Scientist: An arginine in one loop of the target, a DUF6894 domain-containing protein, meets both the heavy chain (HC) and light chain (LC) of this antibody Fv.

The target sequence is: MTQVFFHCSNDDEILIDRRGTSVCDLSEARDHATRVMHALISAETEEDWRDWVLHVADDLDEEIFAVPFSSVLGPMH

The starting Fv is: VH: QVQLQQWGAGLLKPSETLSLTCAVYGGSFSLVSLSWIRQPPGKGLEWIGEIDFSGITNYNPSLKSRVTMSVDTSKNQFSLKVSSVTAADTAVYFCARADMFDIDSLVWGKGTTVTVSS VL: QSVLTQPPSASGTPGQRVSISCSGSSSNIGAFDVWWYQQLPGTAPKLLIFANNQRPSGVPDRFSGSKSGTSASLAISGLRSEDEADYYCAATDSNSNMTVFGTGTKVTVL

Modelled complex:
């Protein structure tokens, strides 16, 4: 198991994951990334999430992969 | 400004079920997780488990068979149940709130004293 | 094994520096961030240090944390009487997939 961090950003803002998450593999990290994006979209309905990206990083702040929020939002309206 | 309020029965007999509730006031994100931690009299801290914003639970393996956590999102209330209690479950029980992105909102409740009689 | 080892006590006079060690393993401190909590007598714990060495808002900079290998340390510089408390380290442990706490250190101001 390793610790990974789920940072979210657009051109203007960044949400820094201060806690980290213990994951066994990339599949678990991708599942958790999806849950984080859905929770943010549901909680902050006034935010336009279409230009946001979720960045999964290790404890050295090296990016493992990134997922655009658009991947869970689907086509525009 | 996040605040936690805890309550539940404080005196139990062996074999009964401990039931505690923690209500969360304030906070702006639904990425909250809530943990339960206990402290036997004069002893250190023991992590019981956590429930995250998705309802996913993670329990201390030594307690897992007796522990259930749940959330009532309409009331922002989190519950802990511990079945088949013994004197070893006598402790102060704390809830603690964390948010993934807002570290300054990490707070602990004031604690609920639970005594299991012999 | 599922616990981090701290000295049971530490003491100093006002103005001195006190350090508290926290000893773990490759499955916890060696792989995950260390958190520190202060518990004043009769109260709930309060977050003091996160991410090994970072302070939340409102925590004075005389509190500092560090980590090396499988060990961590909390230092209190400029010791004050209000620092008399129990201090706990914590980290995730990959073997049990849970938070493990240190055994606790009682700091006494002489």
């Amino acid at each position: 198991m390793t610790q990974v961090f789920f940072h979210c950003s657009n051109d203007d803002e960044i949400l820094i994951d201060r806690r980290g998450t213990s994951v066994c593999d990339l599949s678990e990290a991708r599942d958790h990334a999806t849950r984080v994006m859905h929770a943010l979209i549901s909680a902050e309905t006034e935010e336009d999430w279409r230009d946001w990206v979720l960045h999964v990083a290790d404890d050295l702040d090296e990016e493992i992969f990134a997922v655009p929020f658009s991947s869970v939002l689907g086509p525009m309206h | 400004q996040v605040q936690l309020q805890q309550w539940g029965a404080g005196l139990l007999k062996p074999s009964e079920t401990l039931s505690l509730t923690c209500a969360v006031y304030g906070g702006s994100f639904s990425l909250v997780s809530l943990s339960w931690i206990r402290q036997p009299p004069g002893k250190g801290l023991e992590w019981i488990g956590e429930i995250d914003f998705s309802g996913i639970t993670n329990y201390n393996p030594s307690l897992k068979s007796r522990v259930t956590m749940s959330v009532d999102t309409s009331k922002n209330q989190f519950s802990l149940k511990v079945s088949s209690v013994t004197a070893a479950d006598t402790a102060v029980y704390f809830c603690a709130r964390a948010d993934m992105f807002d570290i300054d909102s990490l707070v602990w409740g004031k604690g609920t004293t639970v005594t299991v009689s012999s | 094994q599922s616990v981090l080892t701290q000295p049971p006590s530490a003491s100093g006079t006002p103005g001195q520096r006190v350090s508290i060690s926290c000893s773990g393993s490759s499955s916890n401190i060696g792989a995950f961030d260390v958190w520190w909590y202060q518990q004043l007598p009769g109260t709930a714990p309060k977050l003091l240090i996160f991410a090994n060495n970072q302070r939340p808002s409102g925590v004075p900079d005389r509190f500092s944390g560090s980590k090396s290998g499988t060990s961590a340390s909390l230092a209190i510089s400029g010791l004050r009487s209000e620092d008399e408390a129990d201090y706990y380290c914590a980290a995730t442990d990959s073997n049990s997939n849970m938070t493990v706490f240190g055994t606790g250190t009682k700091v006494t101001v002489l």

Colleague: All structures and binding effects here come from model predictions, not from experiments. Numbering is sequential along each chain; binder residues carry HC or LC, and unlabelled ones belong to the target. That arginine, Arg18, shares a backbone hydrogen bond with HC Met100. Nearby, a target helix presents Val36, Ala39 and Leu40 to the HC loops. Each mutant is compared with the parent sequence, the best design so far.

Scientist: What happens with HC M100K and HC I103R?

Colleague: Predicted affinity falls. The lysine forms a salt bridge with Asp17 and a hydrogen bond to Thr21, but loses methionine's backbone bond to Arg18. HC Ile103 also rests against Arg18, whereas its replacement finds no steady partner. Loosening the hold on Arg18 may outweigh the gains.

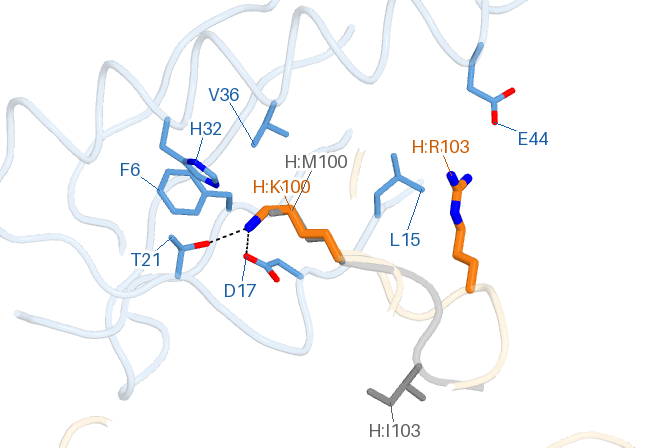
HC M100K and HC I103R with Asp17, Thr21 and Val36, showing old side chains in gray, new ones in orange and target residues in blue. The close-ups each come from a single predicted structure, whose polar contacts are dashed; the text goes by what most predictions agree on, which may be fewer bonds.

Scientist: And HC E50D with HC M100L?

Colleague: That mutant underperforms badly in silico. HC Met100 touches Asp17 and Val36 in the parent sequence, while HC Glu50 has no stable contact. The mutant cannot be placed reliably, so contacts don't explain the loss.

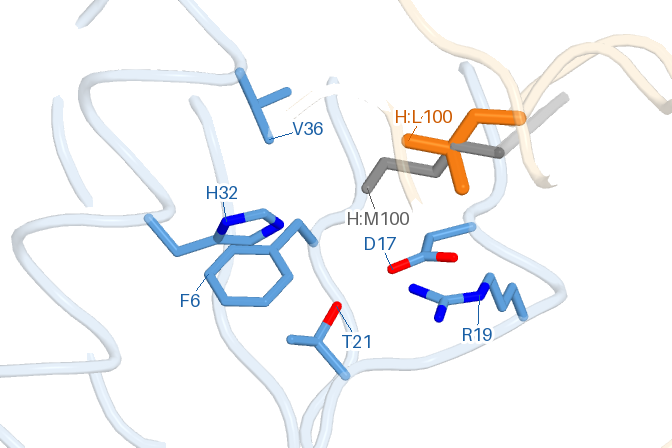
HC M100L with Asp17, Arg19 and Val36.

Scientist: What about HC E50A with LC F32P?

Colleague: The pair is predicted to impair binding severely, leaving no dependable complex. Proline removes the ring lying against Thr2, Gln3 and Ser22 and restricts the backbone, but losing HC Glu50 could matter too.

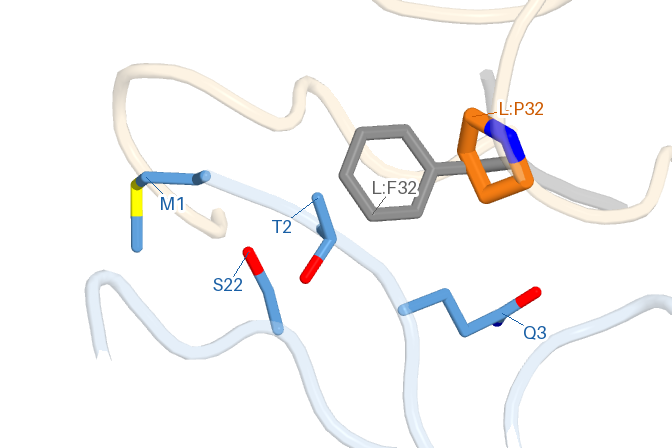
LC F32P, overlaid on the parent pose, with Thr2, Gln3 and Ser22.

Scientist: How do HC L31K and HC F101Y fare?

Colleague: Predicted affinity falls sharply, and the bound arrangement is uncertain. Both original side chains cover Val36 and Leu40, with HC Phe101 also reaching Leu15, Ile16 and Asp17. A charge or hydroxyl may be costly to bury on this largely nonpolar surface.

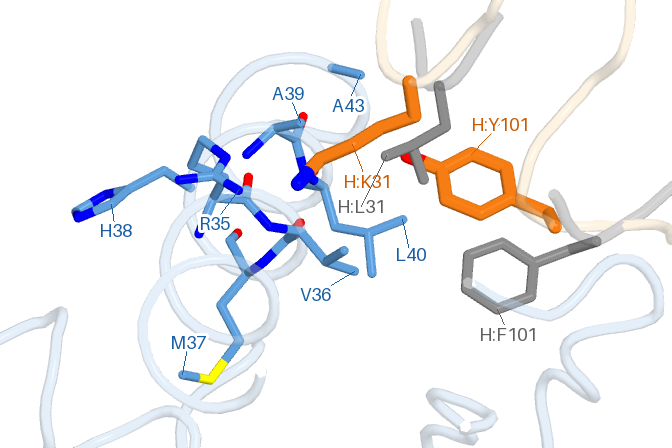
HC F101Y and HC L31K, overlaid on the parent pose, with Val36, Ala39 and Leu40.

Scientist: Suppose HC F101W comes with LC F32L?

Colleague: That is inferior by the score. Tryptophan may crowd the space between Leu15 and Leu40, or leucine may cover Thr2 and Gln3 less well. Without a trustworthy structure, both remain guesses.

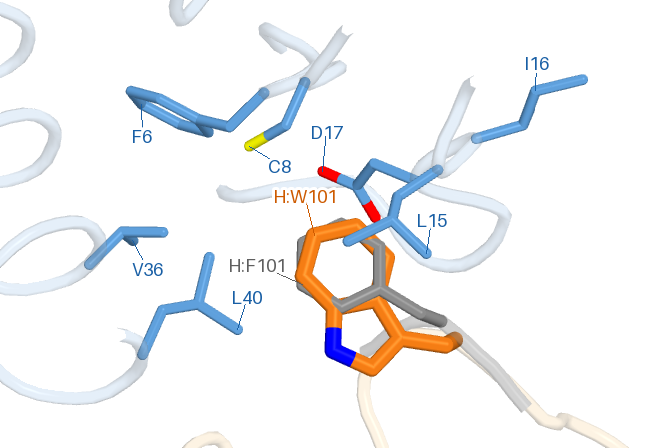
HC F101W with Leu15, Ile16 and Leu40.

Scientist: And HC E50D with HC M100F?

Colleague: They are predicted to be very damaging, with no clear binding geometry. A rigid ring may fit against Asp17 and Val36 less readily than flexible methionine. However, all three mutants replacing HC Glu50 fare very poorly, so that change is equally suspect.

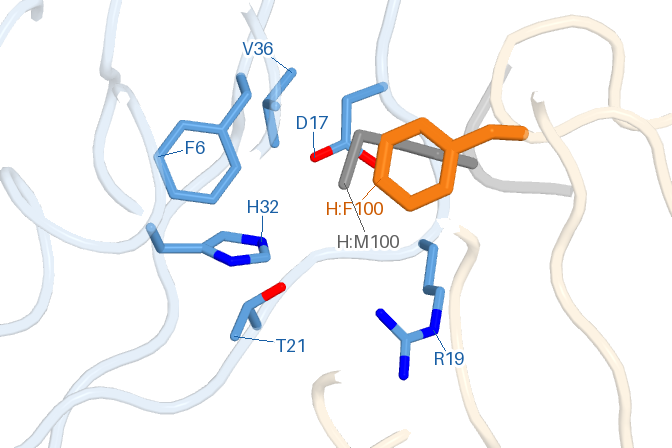
HC M100F with Phe6, Asp17 and Val36.

Scientist: What does HC S33Y do?

Colleague: Predicted affinity rises substantially. Serine only grazes Arg19, while tyrosine lies against Arg19 and Thr21 and hydrogen-bonds to the latter, probably filling space serine cannot reach. HC Phe53 also trades Arg35 and Ala39 for Phe6 and Thr21. This mutant becomes the parent sequence.

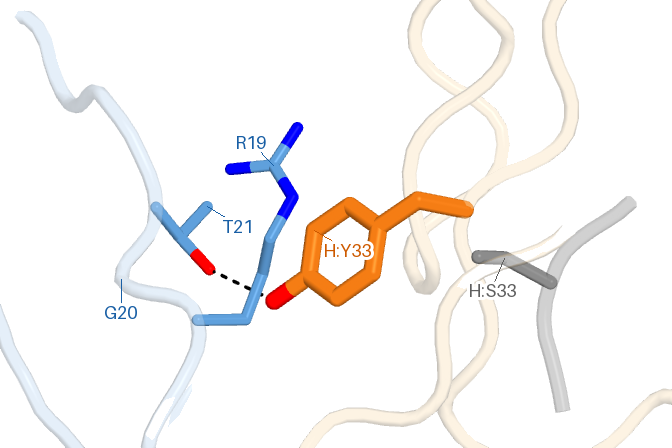
HC S33Y with Arg19, Gly20 and Thr21.

Scientist: How about HC F53E with HC A98S?

Colleague: The mutant is far inferior by the score, and its placement is unresolved. HC Phe53 nestles among Phe6, Thr21, His32 and Val36, whereas HC Ala98 just brushes Arg19. Swapping that ring for a charge seems the likelier cause, though neither mutation is isolated.

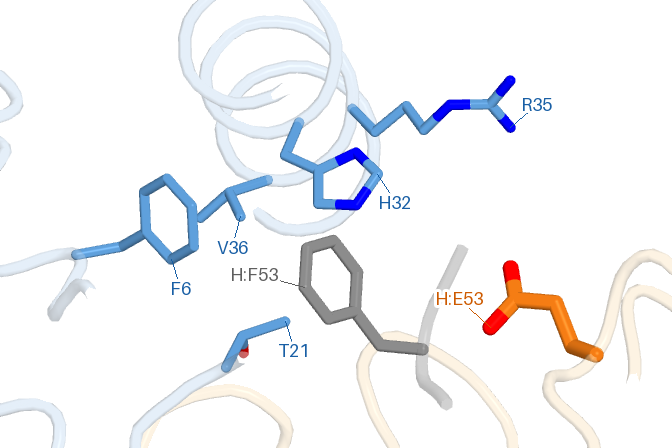
HC F53E, overlaid on the parent pose, with Phe6, His32 and Val36.

Scientist: What comes of HC L31F plus HC F101A?

Colleague: Together they are predicted to impair binding greatly. Alanine cannot span Leu15, Ile16 and Leu40 as phenylalanine does, and extra bulk at HC position 31 may crowd the helix. No reliable complex emerges to confirm either idea.

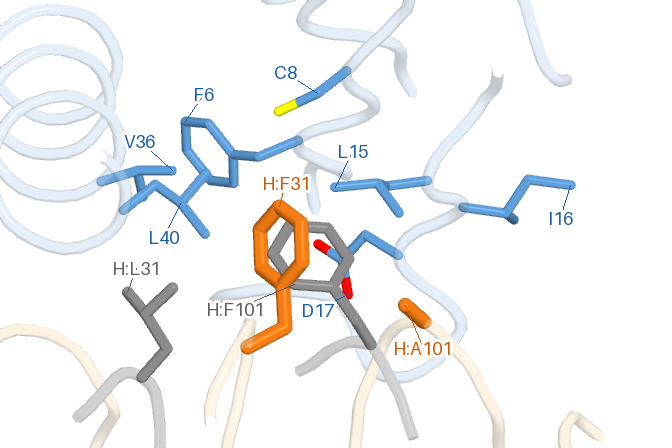
HC F101A and HC L31F with Leu15, Val36 and Leu40.

Scientist: And HC F53Y alone?

Colleague: Predicted affinity falls steeply. Tyrosine gains hydrogen bonds to His32 and contact with Arg35, but leaves Phe6 and Thr21; LC Asn97 also loses Met1. The hydroxyl seems to draw the ring out of a better seat.

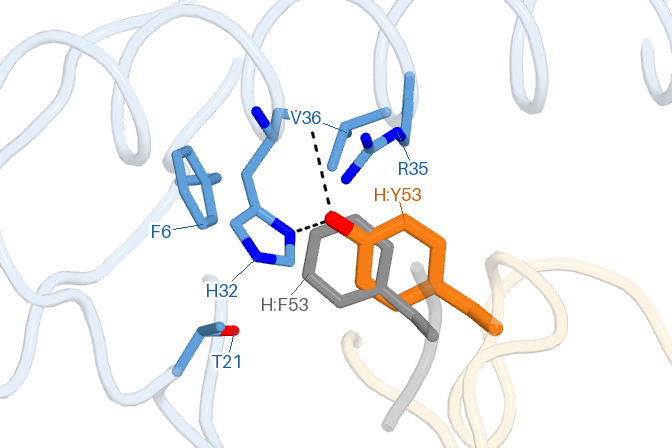
HC F53Y with Phe6, Thr21 and His32.

Scientist: What about HC S30V with LC A51G?

Colleague: This pair outperforms the parent sequence in silico, and both mutations carry forward. Where serine hardly reaches Ala39, valine sits against Ala43, plausibly extending the nonpolar interface. LC position 51 has no lasting contact before or after, so its share is unknown.

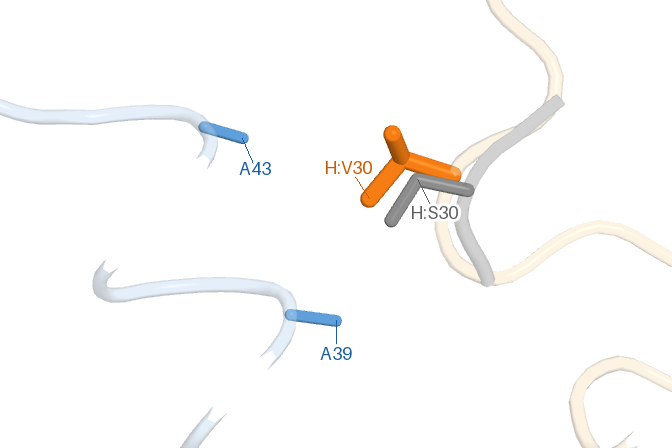
HC S30V with Ala39 and Ala43.

Scientist: How does LC A31G compare?

Colleague: It is predicted to be tolerated, with essentially no change. Alanine and glycine both merely skim Asp59, so the methyl group probably contributes little. The parent sequence stays.

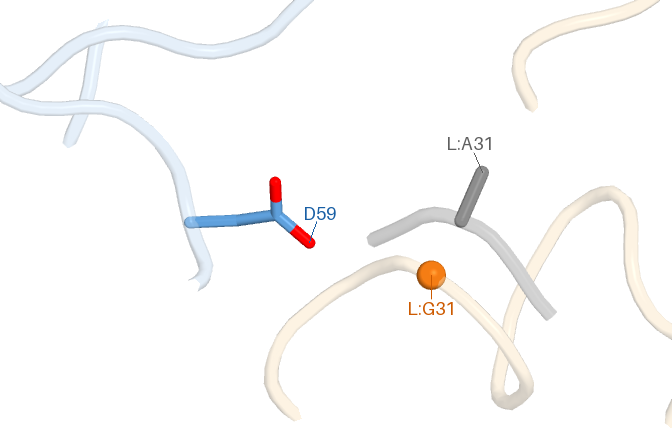
LC A31G with Asp59.

Scientist: And LC A31G together with HC F101R?

Colleague: That combination is predicted to be highly damaging. Arginine forms salt bridges with Glu13 and Glu47 but abandons Ile16, Asp17 and Leu40. The binder shifts, and HC Leu31 leaves Val36 and Ala39. Since the glycine is neutral alone and remains peripheral, arginine is the likely cause.

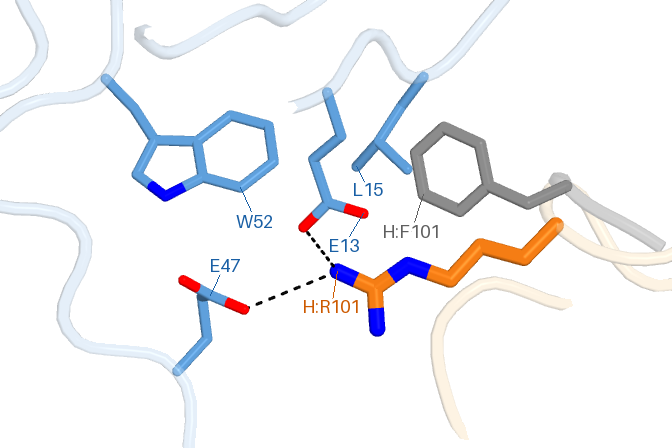
HC F101R with Glu13, Leu15 and Glu47, the old binder overlaid on the new pose.

Scientist: What does HC M100I give?

Colleague: Predicted affinity holds about level, so the mutation is not kept. Isoleucine exchanges Phe6 and Val36 for Arg19 while preserving the Asp17 contact and the backbone bond to Arg18. HC Tyr33 gains a hydrogen bond to Arg19, and the trades apparently balance.

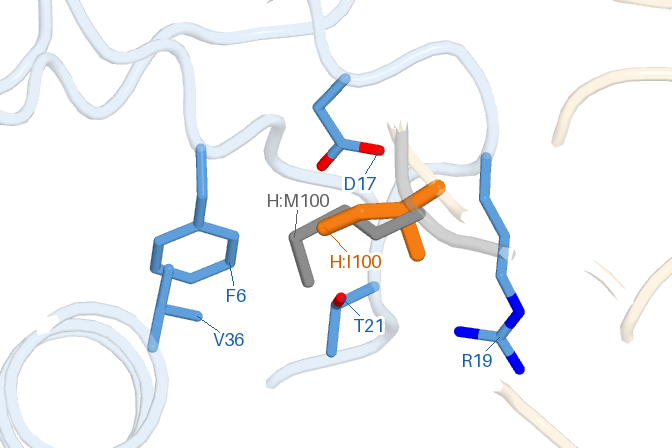
HC M100I with Asp17, Arg19 and Val36.

Scientist: And HC L31P with HC S54G?

Colleague: The mutant underperforms in silico. Proline keeps Leu40 but gives up leucine's contacts with Val36 and Ala39, and glycine all but loses serine's contact with Arg35. Thinner coverage of the helix or altered loop shapes could be responsible.

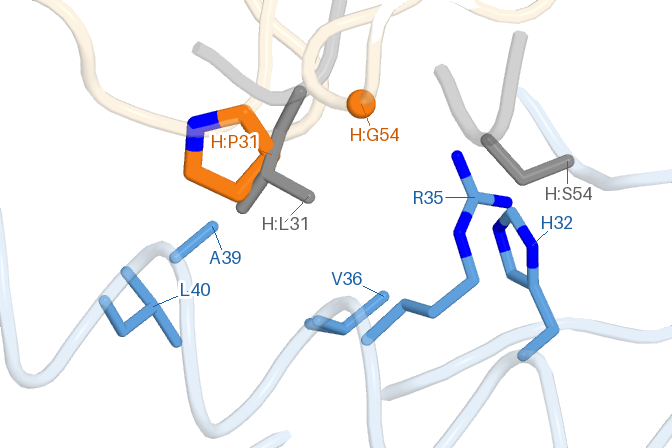
HC L31P and HC S54G with Arg35, Val36, Ala39 and Leu40.

Scientist: How do HC L31V and HC L106N fare?

Colleague: They are predicted to improve binding, and both join the parent sequence. Valine lets go of Ala39 but retains Val36 and Leu40, and HC Val30 now reaches Leu40, suggesting a snugger fit. HC position 106 makes no steady contact either way, though an indirect effect is possible.

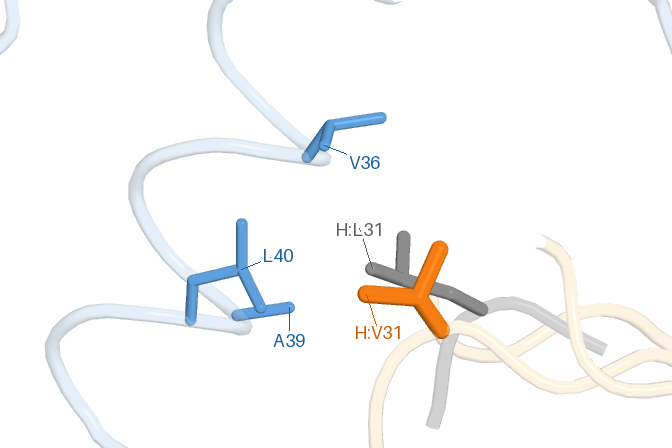
HC L31V with Val36, Ala39 and Leu40.

Scientist: What happens with HC M100Y?

Colleague: Predicted affinity falls a long way. Tyrosine keeps Asp17 and the Arg18 backbone bond, but loses Phe6 and Val36. It hydrogen-bonds to Thr21 and His32, while HC Tyr33 loses the bond it makes to His32 in the parent sequence. Isoleucine sheds the same nonpolar contacts harmlessly, so bulk or competition for His32 is the more plausible explanation.

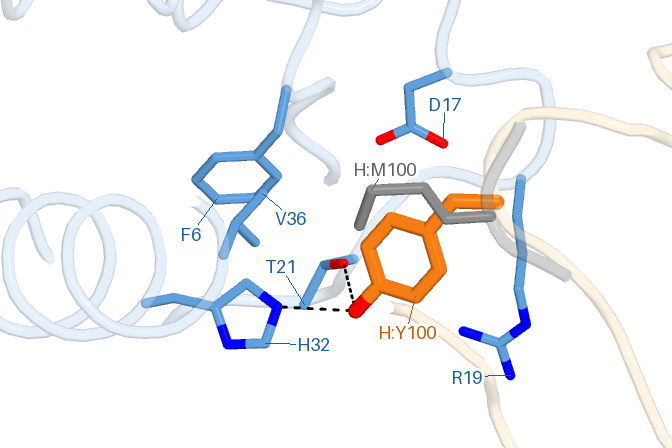
HC M100Y with Asp17, Thr21 and His32.

Scientist: Which design is best overall?

Colleague: The one carrying HC S30V, HC L31V, HC S33Y, HC L106N and LC A51G. It is far superior to the start by the score, with a confidently predicted interface.

Its sequence is: VH: QVQLQQWGAGLLKPSETLSLTCAVYGGSFVVVYLSWIRQPPGKGLEWIGEIDFSGITNYNPSLKSRVTMSVDTSKNQFSLKVSSVTAADTAVYFCARADMFDIDSNVWGKGTTVTVSS VL: QSVLTQPPSASGTPGQRVSISCSGSSSNIGAFDVWWYQQLPGTAPKLLIFGNNQRPSGVPDRFSGSKSGTSASLAISGLRSEDEADYYCAATDSNSNMTVFGTGTKVTVL

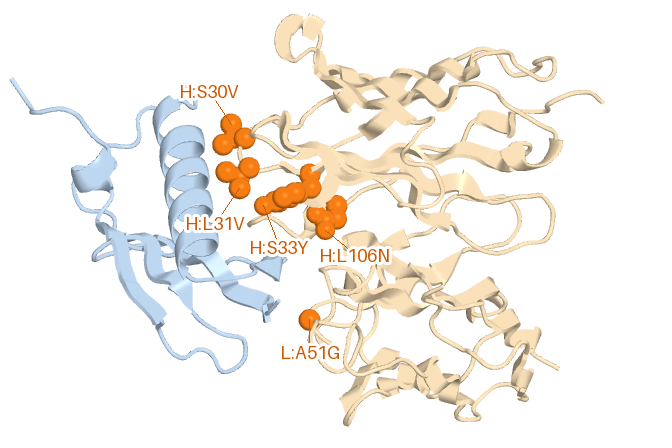
The whole final complex, with the target pale blue, the binder pale orange and side chains that differ from the start as orange spheres.

Scientist: So what does this target want from a binder?

Colleague: The predictions favor nonpolar coverage of the helix and adjacent loop: HC Phe101 against Leu15, Ile16 and Leu40, HC Phe53 against His32 and Val36, and compact valines at HC positions 30 and 31. HC position 100 suits methionine or isoleucine, with its backbone bonded to Arg18.

Tyrosine at HC position 33 brings the clearest predicted gain. In the final model it hydrogen-bonds to His32 and joins LC Trp35 against Arg19, which forms a salt bridge with HC Glu50. HC Ile103 and LC Phe50 flank Arg18, and LC Phe32 covers the target's N-terminus.

The predictions argue against tyrosine at HC positions 53 and 100 and, on evidence from paired mutations, against replacing HC Phe101 or HC Glu50 or putting charges on the nonpolar patch. New salt bridges and hydrogen bonds do not appear to repay disrupted packing there.